Client: The target is the lipid/polyisoprenoid-binding YceI-like domain-containing protein from Actinomycetes: MSAVGGGDLGGQQIGCGVYTIDPERSTISFQTRAMFGLMGVRGTFGVGGGKITVADPVEESTAEATVSAEAFSSGNAKRDEHVRSGDYLDAKNHPHFSFVGESFEWSGDHGTLRGQLTVKEVKQPVTLDVTTVSGDEQNLTARATTTIDRFDFGVKTAPGMTGRKLNIVLDIVASR

The starting nanobody, numbered sequentially along its chain, is: EVQLVESGGGLVQAGGSLRLSCVASGITVSNAALAWYRQPPGNERDWVATIFLSRIAYADSVKGRFTVSRDNAKNTLYLQMNSLEPEDTATYYCWDNTNYIWGQGTLVTVSS

Modelled complex:
């Protein structure tokens, strides 16, 4: 997510500055349970872009990013079309969700990035657990996790049939 | 081939009742994951109710007024709509969540 000098973020020499997120090399994966818990569903959201700012002190670091709802994929084309529709994500009218970081804590080998996630005009606080950060003066990779409850964003369609809580893994690649 | 055919829509006065039917072919309604949706004129489609095995769920706006049931011998899903309000005016659709198939819809108009 962000780093300052050697040893501050997983022992990596990550330079201070603004890194641009690479949408094609970054992934947002999810896992949830559907059909009243009887079916596991896995898939991806698209990465729309964004920035990671690495600061000194490292706690002043932050990130902002967009998530492409249009690139939603779960491995079933008809399910994906329904999830992108106005019944759920309404990707035609809301093609992207946004995240804006507000505070970052780092404890030497993992961290917490708190911020606001906006889905379909509903803004909610979310916490990202940053579990891996590596890179150099020009390149940055990070892994973070979170759990999202779609009901917090007003996406309450078909409780039980479609997973309510989504376990999210972000694998972010950024460069400057 | 899965097909869902809704029927039973029409014009009804506020406070009235109406029962919608969704006749299925190509699936067995007793073990299918099925739902009712509705689309008010000029608006987005809204979820109404879901049924799968013994589990049933309703949207808050219809809870207590609408009841989902099945007739396995006729392979038919029903939506009993009581205490209808003008806000219930919509085209109602049957949805097969197992095969991701929509019916063609049936129009319900609730007059005040």
């Amino acid at each position: 997510m962000s780093a300052v000098g050697g040893g501050d973020l997983g022992g990596q020499q990550i330079g201070c500055g603004v890194y641009t997120i690479d949408p094609e090399r970054s992934t947002i994966s999810f896992q949830t349970r559907a059909m009243f818990g009887l079916m596991g569903v896995r898939g991806t959201f698209g990465v729309g872009g964004g920035k990671i700012t690495v600061a000194d002190p490292v706690e002043e670091s932050t990130a902002e990013a967009t998530v492409s709802a249009e690139a939603f994929s779960s491995g079933n084309a008809k399910r994906d079309e329904h999830v992108r529709s106005g019944d759920y994500l309404d990707a035609k009218n809301h093609p992207h969700f946004s995240f804006v970081g507000e505070s970052f804590e780092w404890s030497g080998d993992h961290g917490t990035l708190r911020g606001q996630l906006t889905v379909k005009e509903v803004k909610q606080p979310v916490t990202l657990d940053v579990t891996t950060v590596s890179g150099d003066e020009q390149n940055l990779t990070a892994r973070a996790t979170t759990t999202i409850d779609r009901f917090d964003f007003g996406v309450k369609t078909a409780p039980g049939m479609t997973g309510r809580k989504l376990n999210i893994v972000l694998d972010i690649v950024a460069s400057r | 081939e899965v097909q869902l055919v809704e029927s039973g829509g029409g014009l009804v006065q506020a406070g009235g009742s109406l029962r919608l039917s969704c006749v299925a072919s190509g699936i067995t309604v007793s073990n299918a994951a099925l739902a009712w949706y509705r689309q008010p004129p000029g608006n987005e489609r809204d979820w109404v109710a879901t049924i799968f095995l013994s589990r049933i769920a309703y949207a808050d706006s219809v809870k207590g007024r609408f009841t989902v049931s099945r007739d396995n011998a006729k392979n038919t899903l029903y939506l009993q709509m009581n205490s209808l309000e003008p806000e219930d005016t919509a085209t109602y659709y049957c949805w097969d969540n197992t095969n991701y198939i929509w019916g063609q819809g049936t129009l319900v108009t609730v007059s005040s």

Consultant: All structures and binding effects here are computed rather than measured, so they could be mistaken.

Client: Comment on whether p.Ala57Ser with p.Tyr100Pro favours or disfavours binding.

Consultant: The pair is predicted to disfavour binding, so the parent sequence stays. The binder's Tyr100, in CDR3, lies against target Asn76, Lys78 and Arg79 and hydrogen-bonds to that arginine, while Ala57 in CDR2 only grazes target Pro159. The variant cannot be placed reliably. Proline removes the ring and hydroxyl and constrains the backbone, which may be the cost, though the serine could contribute.

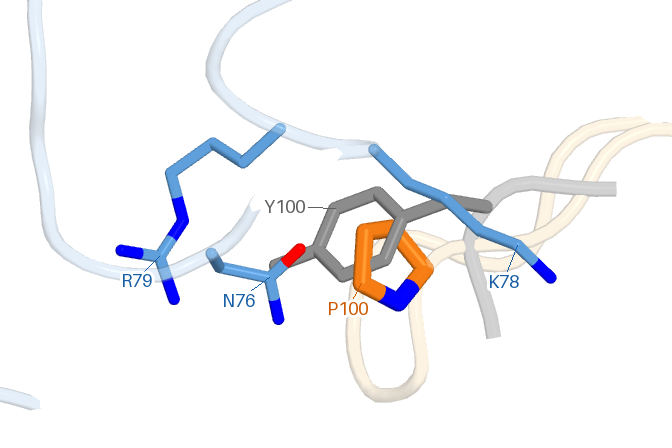
Close-up of p.Tyr100Pro, with the old side chain gray, the new one orange, and target Asn76, Lys78 and Arg79 blue. These views use one predicted model apiece and draw its polar contacts as dashes; some don't hold up in repeat predictions, and the text doesn't count them.

Client: Briefly: p.Ile51Val plus p.Tyr100Arg, and binding?

Consultant: Predicted to impair it. The binder's Ile51, in CDR2, hardly reaches target Met161, so it has little contact to lose. Arginine at 100 would bring positive charge beside target Lys78 and Arg79. Repulsion is plausible, but there is no dependable pose to show it.

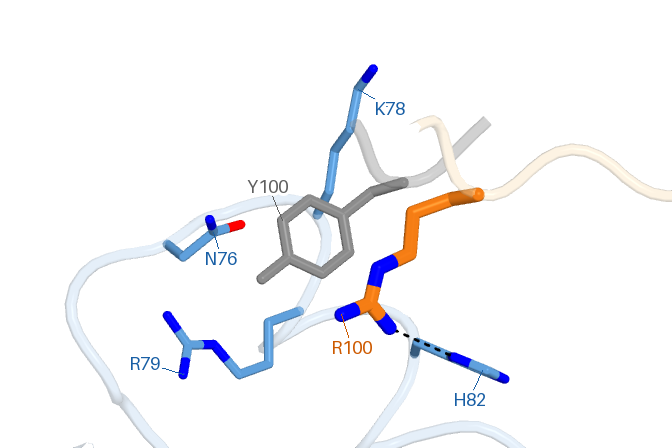
The p.Tyr100Arg substitution with target Asn76, Lys78, Arg79 and His82.

Client: Could you say whether p.Asn99Ser with p.Tyr100Glu is a favourable change?

Consultant: No, it is modelled as unfavourable, and its placement is uncertain. The binder's Asn99 only brushes target Lys78. Glutamate at 100 might seem suited to that basic patch, yet variants with either charge fall behind. I infer that tyrosine's broad packing surface matters more than charge there.

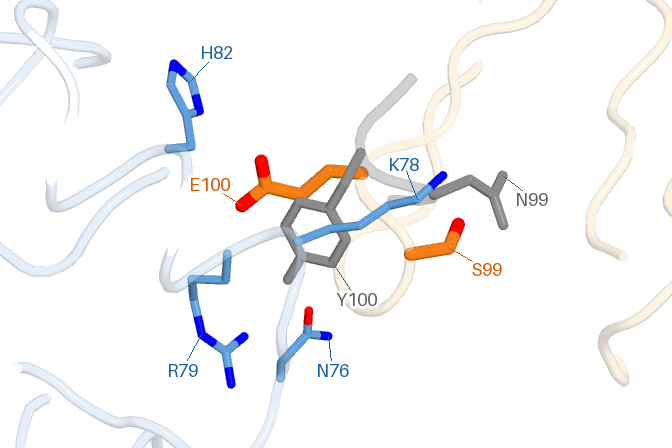
The p.Tyr100Glu and p.Asn99Ser substitutions with target Asn76, Lys78, Arg79 and His82.

Client: How would binding shift if the binder took on p.Arg55Tyr and p.Asn97Tyr?

Consultant: It is expected to weaken. In the parent sequence, Arg55 in CDR2 rests on target Phe36, and Asn97 in CDR3 on target Met161. Aromatic rings could in principle suit such nonpolar partners, but no trustworthy pose emerges, so the contacts leave the decline unexplained.

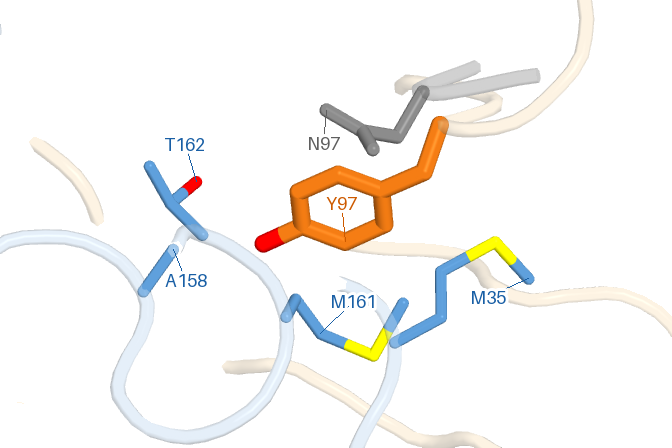
The p.Asn97Tyr substitution with target Met35, Ala158, Met161 and Thr162.

Client: Does the variant with p.Asn31Thr and p.Thr98Ile lose affinity?

Consultant: No, it gains predicted affinity and becomes the parent sequence. In CDR3, Thr98 scarcely meets target Met35, whereas Ile98 packs against it. A larger, nonpolar side chain suits methionine and is the likelier cause. Binder position 31, in CDR1, has no lasting contact in either form, though its effect is not separated out.

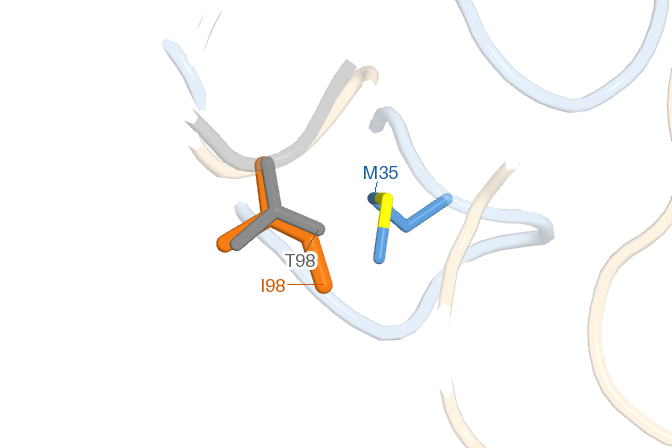
The p.Thr98Ile substitution beside target Met35.

Client: True or false: the variant with p.Phe52Ile and p.Arg55Val would outperform the parent sequence.

Consultant: False, it is predicted to underperform by a wide margin. The binder's Phe52, in CDR2, sits among target Met35, Phe36, Leu38 and Met161, and its Arg55 also leans on that phenylalanine. The variant has no reliable pose. Shorter, branched side chains probably cannot cover this hydrophobic patch, although the loss cannot be assigned to either alone.

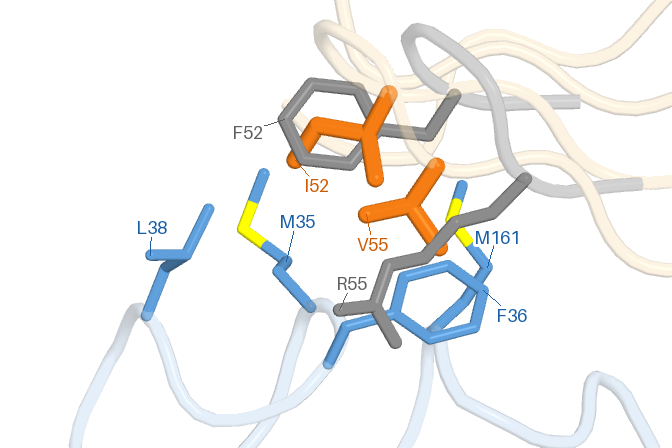
The p.Phe52Ile and p.Arg55Val substitutions with target Met35, Phe36, Leu38 and Met161.

Client: Briefly: p.Ser30Glu plus p.Thr50Asp, and binding?

Consultant: Predicted to improve it greatly, and both enter the parent sequence. In CDR2, Thr50 touches target Ala158 and Met161. Asp50 keeps those contacts, reaches target Phe36 and hydrogen-bonds to the backbone of target Gly160 and Met161. A carboxylate is well suited to backbone NH groups, so it probably anchors this loop. Binder position 30, in CDR1, makes no steady contact before or after, though it may contribute indirectly.

Elsewhere, binder Ala57 settles onto target Phe36, binder Phe52 loses its packing with target Met161, and binder Tyr100 loses its hydrogen bond to target Arg79.

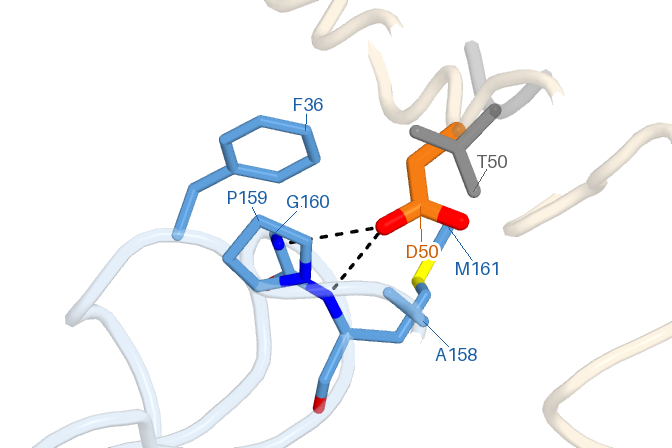
The p.Thr50Asp substitution with target Phe36, Ala158, Pro159, Gly160 and Met161.

Client: Comment on whether p.Asp50Phe with p.Arg55Phe favours or disfavours binding.

Consultant: It strongly disfavours binding in the prediction. Binder Phe50 meets target Met35, Phe36 and Met161 but cannot make aspartate's hydrogen bonds. Binder Phe55 stays against target Phe36 while losing the bond that arginine makes to its backbone in the parent sequence. The pose shifts, and binder Ala33 comes away from target Met35 and Met161. New packing, including binder Trp47 on target Phe36 and Met161, apparently cannot compensate.

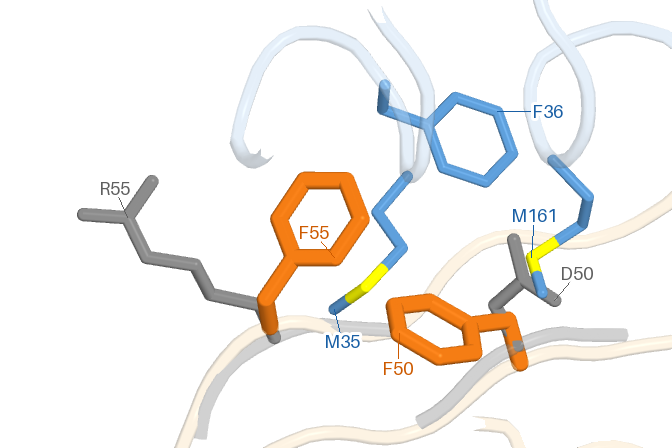
The p.Asp50Phe and p.Arg55Phe substitutions with target Met35, Phe36 and Met161, the old binder laid onto the new pose.

Client: Could you say whether p.Ile98Thr with p.Tyr100Leu is favourable?

Consultant: No, it is computed to be very unfavourable. Threonine at binder position 98 gives up most of the contact with target Met35. Leucine at 100 still lies along target Lys78 and Arg79 but misses Asn76, which tyrosine reaches. Both substitutions reduce CDR3 packing, and they may share the cost.

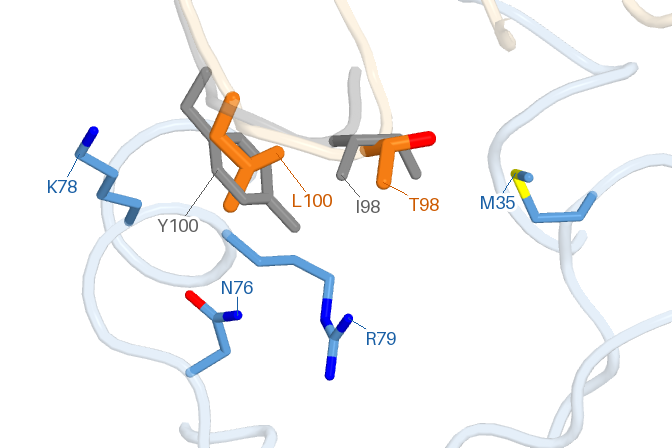
The p.Tyr100Leu and p.Ile98Thr substitutions with target Met35, Asn76, Lys78 and Arg79.

Client: How would binding shift with p.Ala33Phe and p.Trp95Ser?

Consultant: It is expected to weaken sharply. The binder's Ala33, in CDR1, fits against target Met35 and Met161, and its Trp95, in CDR3, against target His82. The variant cannot be positioned with confidence. Phenylalanine may crowd a space suited to a methyl group, while serine would remove the broad ring that meets the histidine.

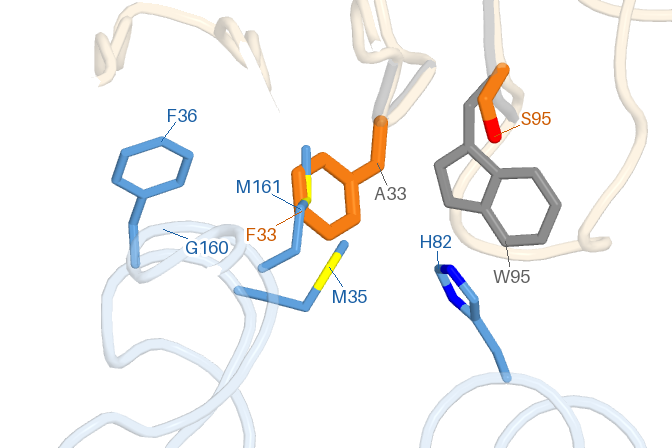
The p.Ala33Phe and p.Trp95Ser variant laid onto the earlier design's pose, with target Met35, Phe36, His82, Gly160 and Met161.

Client: Does the variant with p.Ile51Thr and p.Ser54Gly lose affinity?

Consultant: No, its modelled affinity rises, and it becomes the parent sequence. Binder position 51 only skims target Phe36 and Met161 with either side chain, and position 54 has no steady contact either way. The contacts do not explain the gain. Glycine might let CDR2 turn more easily, but that is conjecture.

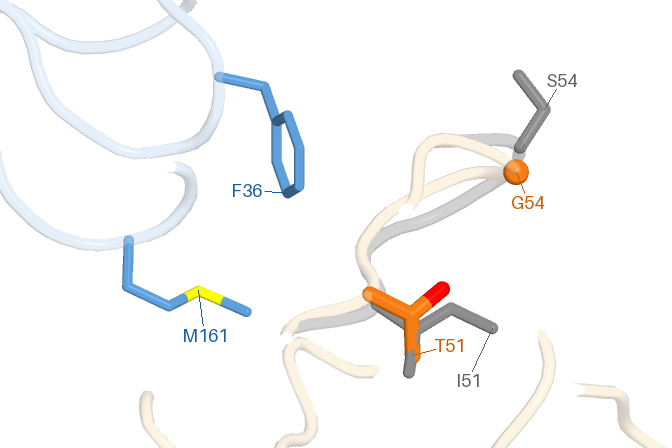
The p.Ile51Thr and p.Ser54Gly substitutions with target Phe36 and Met161.

Client: True or false: p.Ala33Thr with p.Thr51Ile would outperform the parent sequence.

Consultant: False, it is predicted to fall far short. Binder Thr33 still touches target Met35 and Met161, and position 51 remains marginal, but binder Asp50 loses its packing against target Gly160. A branched residue at 33 may disturb the fit nearby. Restoring isoleucine also undoes part of the previous change, so the cause is not isolated.

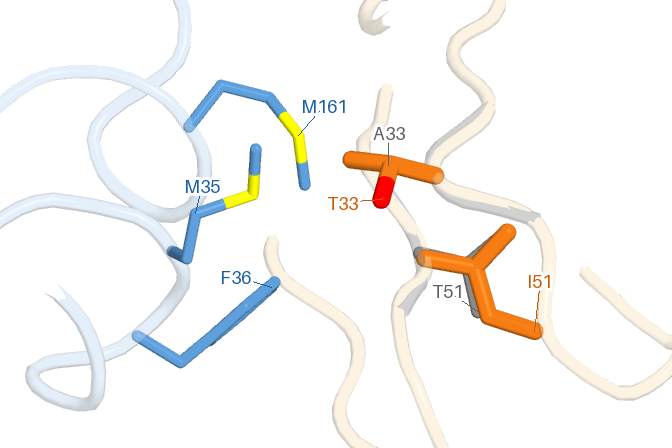
The p.Ala33Thr and p.Thr51Ile substitutions with target Met35, Phe36 and Met161.

Client: Briefly: p.Asp50Asn plus p.Ile98Leu, and binding?

Consultant: Computed to impair it. Binder Leu98 keeps the contact with target Met35. Binder Asn50 still touches target Met161, but hydrogen-bonds to the backbone of Pro159 instead of Gly160 and Met161. Binder Ala57 leaves target Phe36, although other contacts return, including binder Tyr100's bond to target Arg79. Asparagine is nearly aspartate's size, which suggests that the carboxylate itself matters, with the leucine's share unknown.

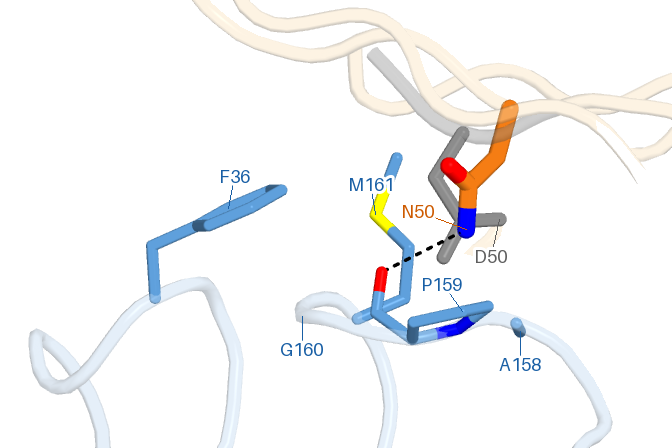
The p.Asp50Asn substitution with target Phe36, Ala158, Pro159, Gly160 and Met161.

Client: Comment on whether p.Leu53Ile with p.Ile56Ser favours or disfavours binding.

Consultant: It does neither appreciably in the prediction, so the parent sequence stays. In CDR2, Ile53 packs against target Leu38, which leucine only grazes, while position 56 has just a glancing contact with target Phe36 either way. These positions look peripheral, though small opposing effects could cancel.

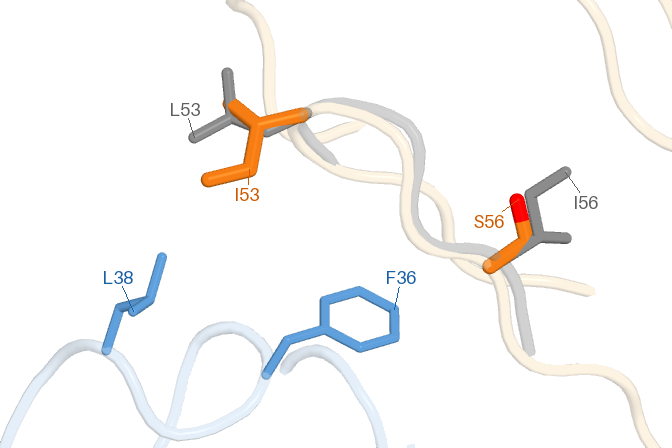
The p.Leu53Ile and p.Ile56Ser substitutions with target Phe36 and Leu38.

Client: Could you say whether p.Thr51Tyr with p.Leu53Val is favourable?

Consultant: It is modelled as about neutral and is not carried forward. Even tyrosine at binder position 51 hardly engages target Phe36 and Met161, suggesting that this side chain points away from the interface. Valine at 53 loses the faint contact with target Leu38 at no evident cost.

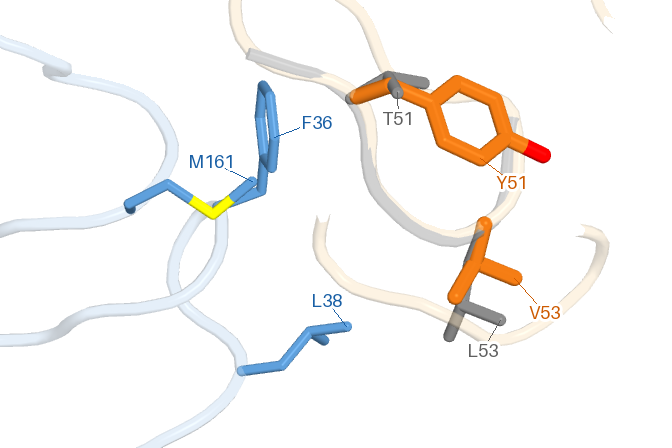
The p.Thr51Tyr and p.Leu53Val substitutions with target Phe36, Leu38 and Met161.

Client: How would binding shift with p.Leu34Phe and p.Asp50Val?

Consultant: It is expected to weaken greatly. Binder position 34, in CDR1, trades a light touch on target Met161 for one on Met35. Binder Val50 meets target Met35, Phe36, Leu38 and Met161, but the backbone hydrogen bonds disappear and the pose moves. The salt bridge from framework Arg45 to target Asp87 breaks, and binder Arg55 ends up near the like-charged target Arg33. Again, nonpolar contact seems a poor replacement for a polar anchor.

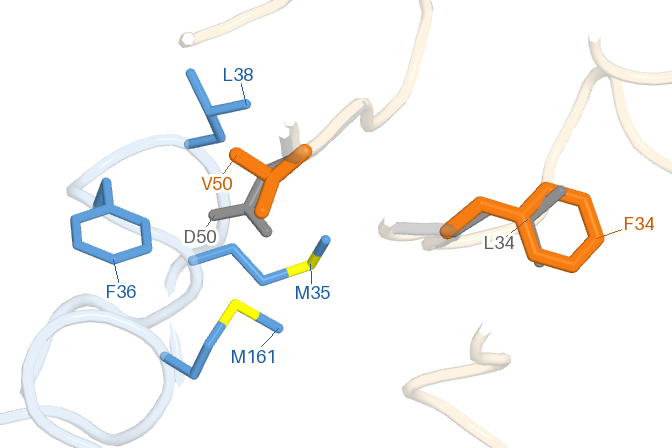
The p.Asp50Val and p.Leu34Phe substitutions with target Met35, Phe36, Leu38 and Met161, the old binder laid onto the new pose.

Client: Does the variant with p.Asp50Thr and p.Asn97Tyr lose affinity?

Consultant: Yes, predicted affinity is lost, and the parent sequence stays. Binder Thr50 lies against target Met35 and Met161 without aspartate's backbone bonds. Binder Tyr97 keeps asparagine's contact with target Met161 and adds Met35 and Met39, but framework Tyr37 and Trp47 both come off target Thr157. The extra aromatic packing apparently does not offset these losses.

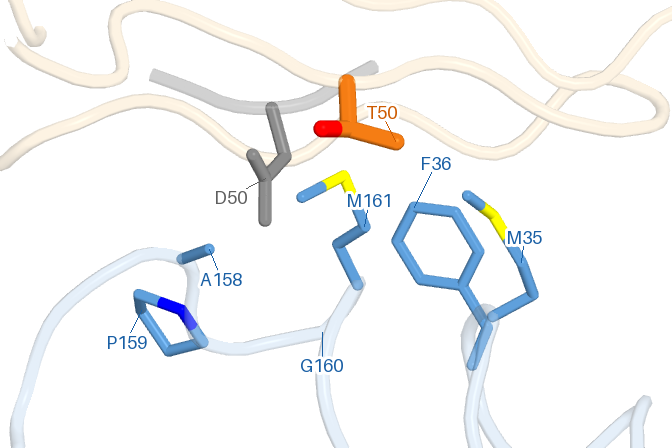
The p.Asp50Thr substitution with target Met35, Phe36, Ala158, Pro159, Gly160 and Met161.

Client: Which design comes out best overall?

Consultant: The one carrying p.Ser30Glu, p.Asn31Thr, p.Thr50Asp, p.Ile51Thr, p.Ser54Gly and p.Thr98Ile. It is predicted to bind far better than the starting nanobody, and its interface is modelled with confidence.

Its sequence is: EVQLVESGGGLVQAGGSLRLSCVASGITVETAALAWYRQPPGNERDWVADTFLGRIAYADSVKGRFTVSRDNAKNTLYLQMNSLEPEDTATYYCWDNINYIWGQGTLVTVSS

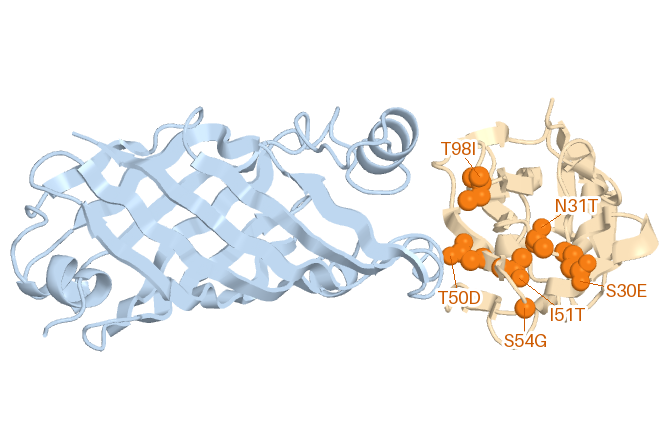
The whole final complex, with the target pale blue, the binder pale orange, and side chains that differ from the start as orange spheres.

Client: What does this target want from a binder?

Consultant: The predictions favour a polar anchor surrounded by close nonpolar packing, bearing in mind that every substitution is judged alongside another. The anchor is aspartate at binder position 50, bonded to the backbone of target Gly160 and Met161. Around it, they favour a small Ala33 against target Met35 and Met161, an aromatic Phe52 on target Met35, Phe36 and Leu38, and a hydrophobic Ile98 on target Met35. Binder Arg55 and Ala57 also meet target Phe36, and binder Asn97 meets target Met161.

Against the target's helical residues, they favour aromatic side chains, with binder Tyr100 along target Lys78 and Arg79 and binder Trp95 on target His82. The framework takes part too, though no variant probes it: its Tyr37 meets target Thr157, its Trp47 covers target Thr157 to Pro159, and its Arg45 pairs with target Asp87. Binder Glu44 lies near target Asp90, a possible source of repulsion.

Binder positions 53 and 56 appear tolerant. The predictions argue against enlarging position 33, shrinking 52 or 95, putting charge, proline or leucine at 100, and above all trading the hydrogen bonds of Asp50 for more hydrophobic contact.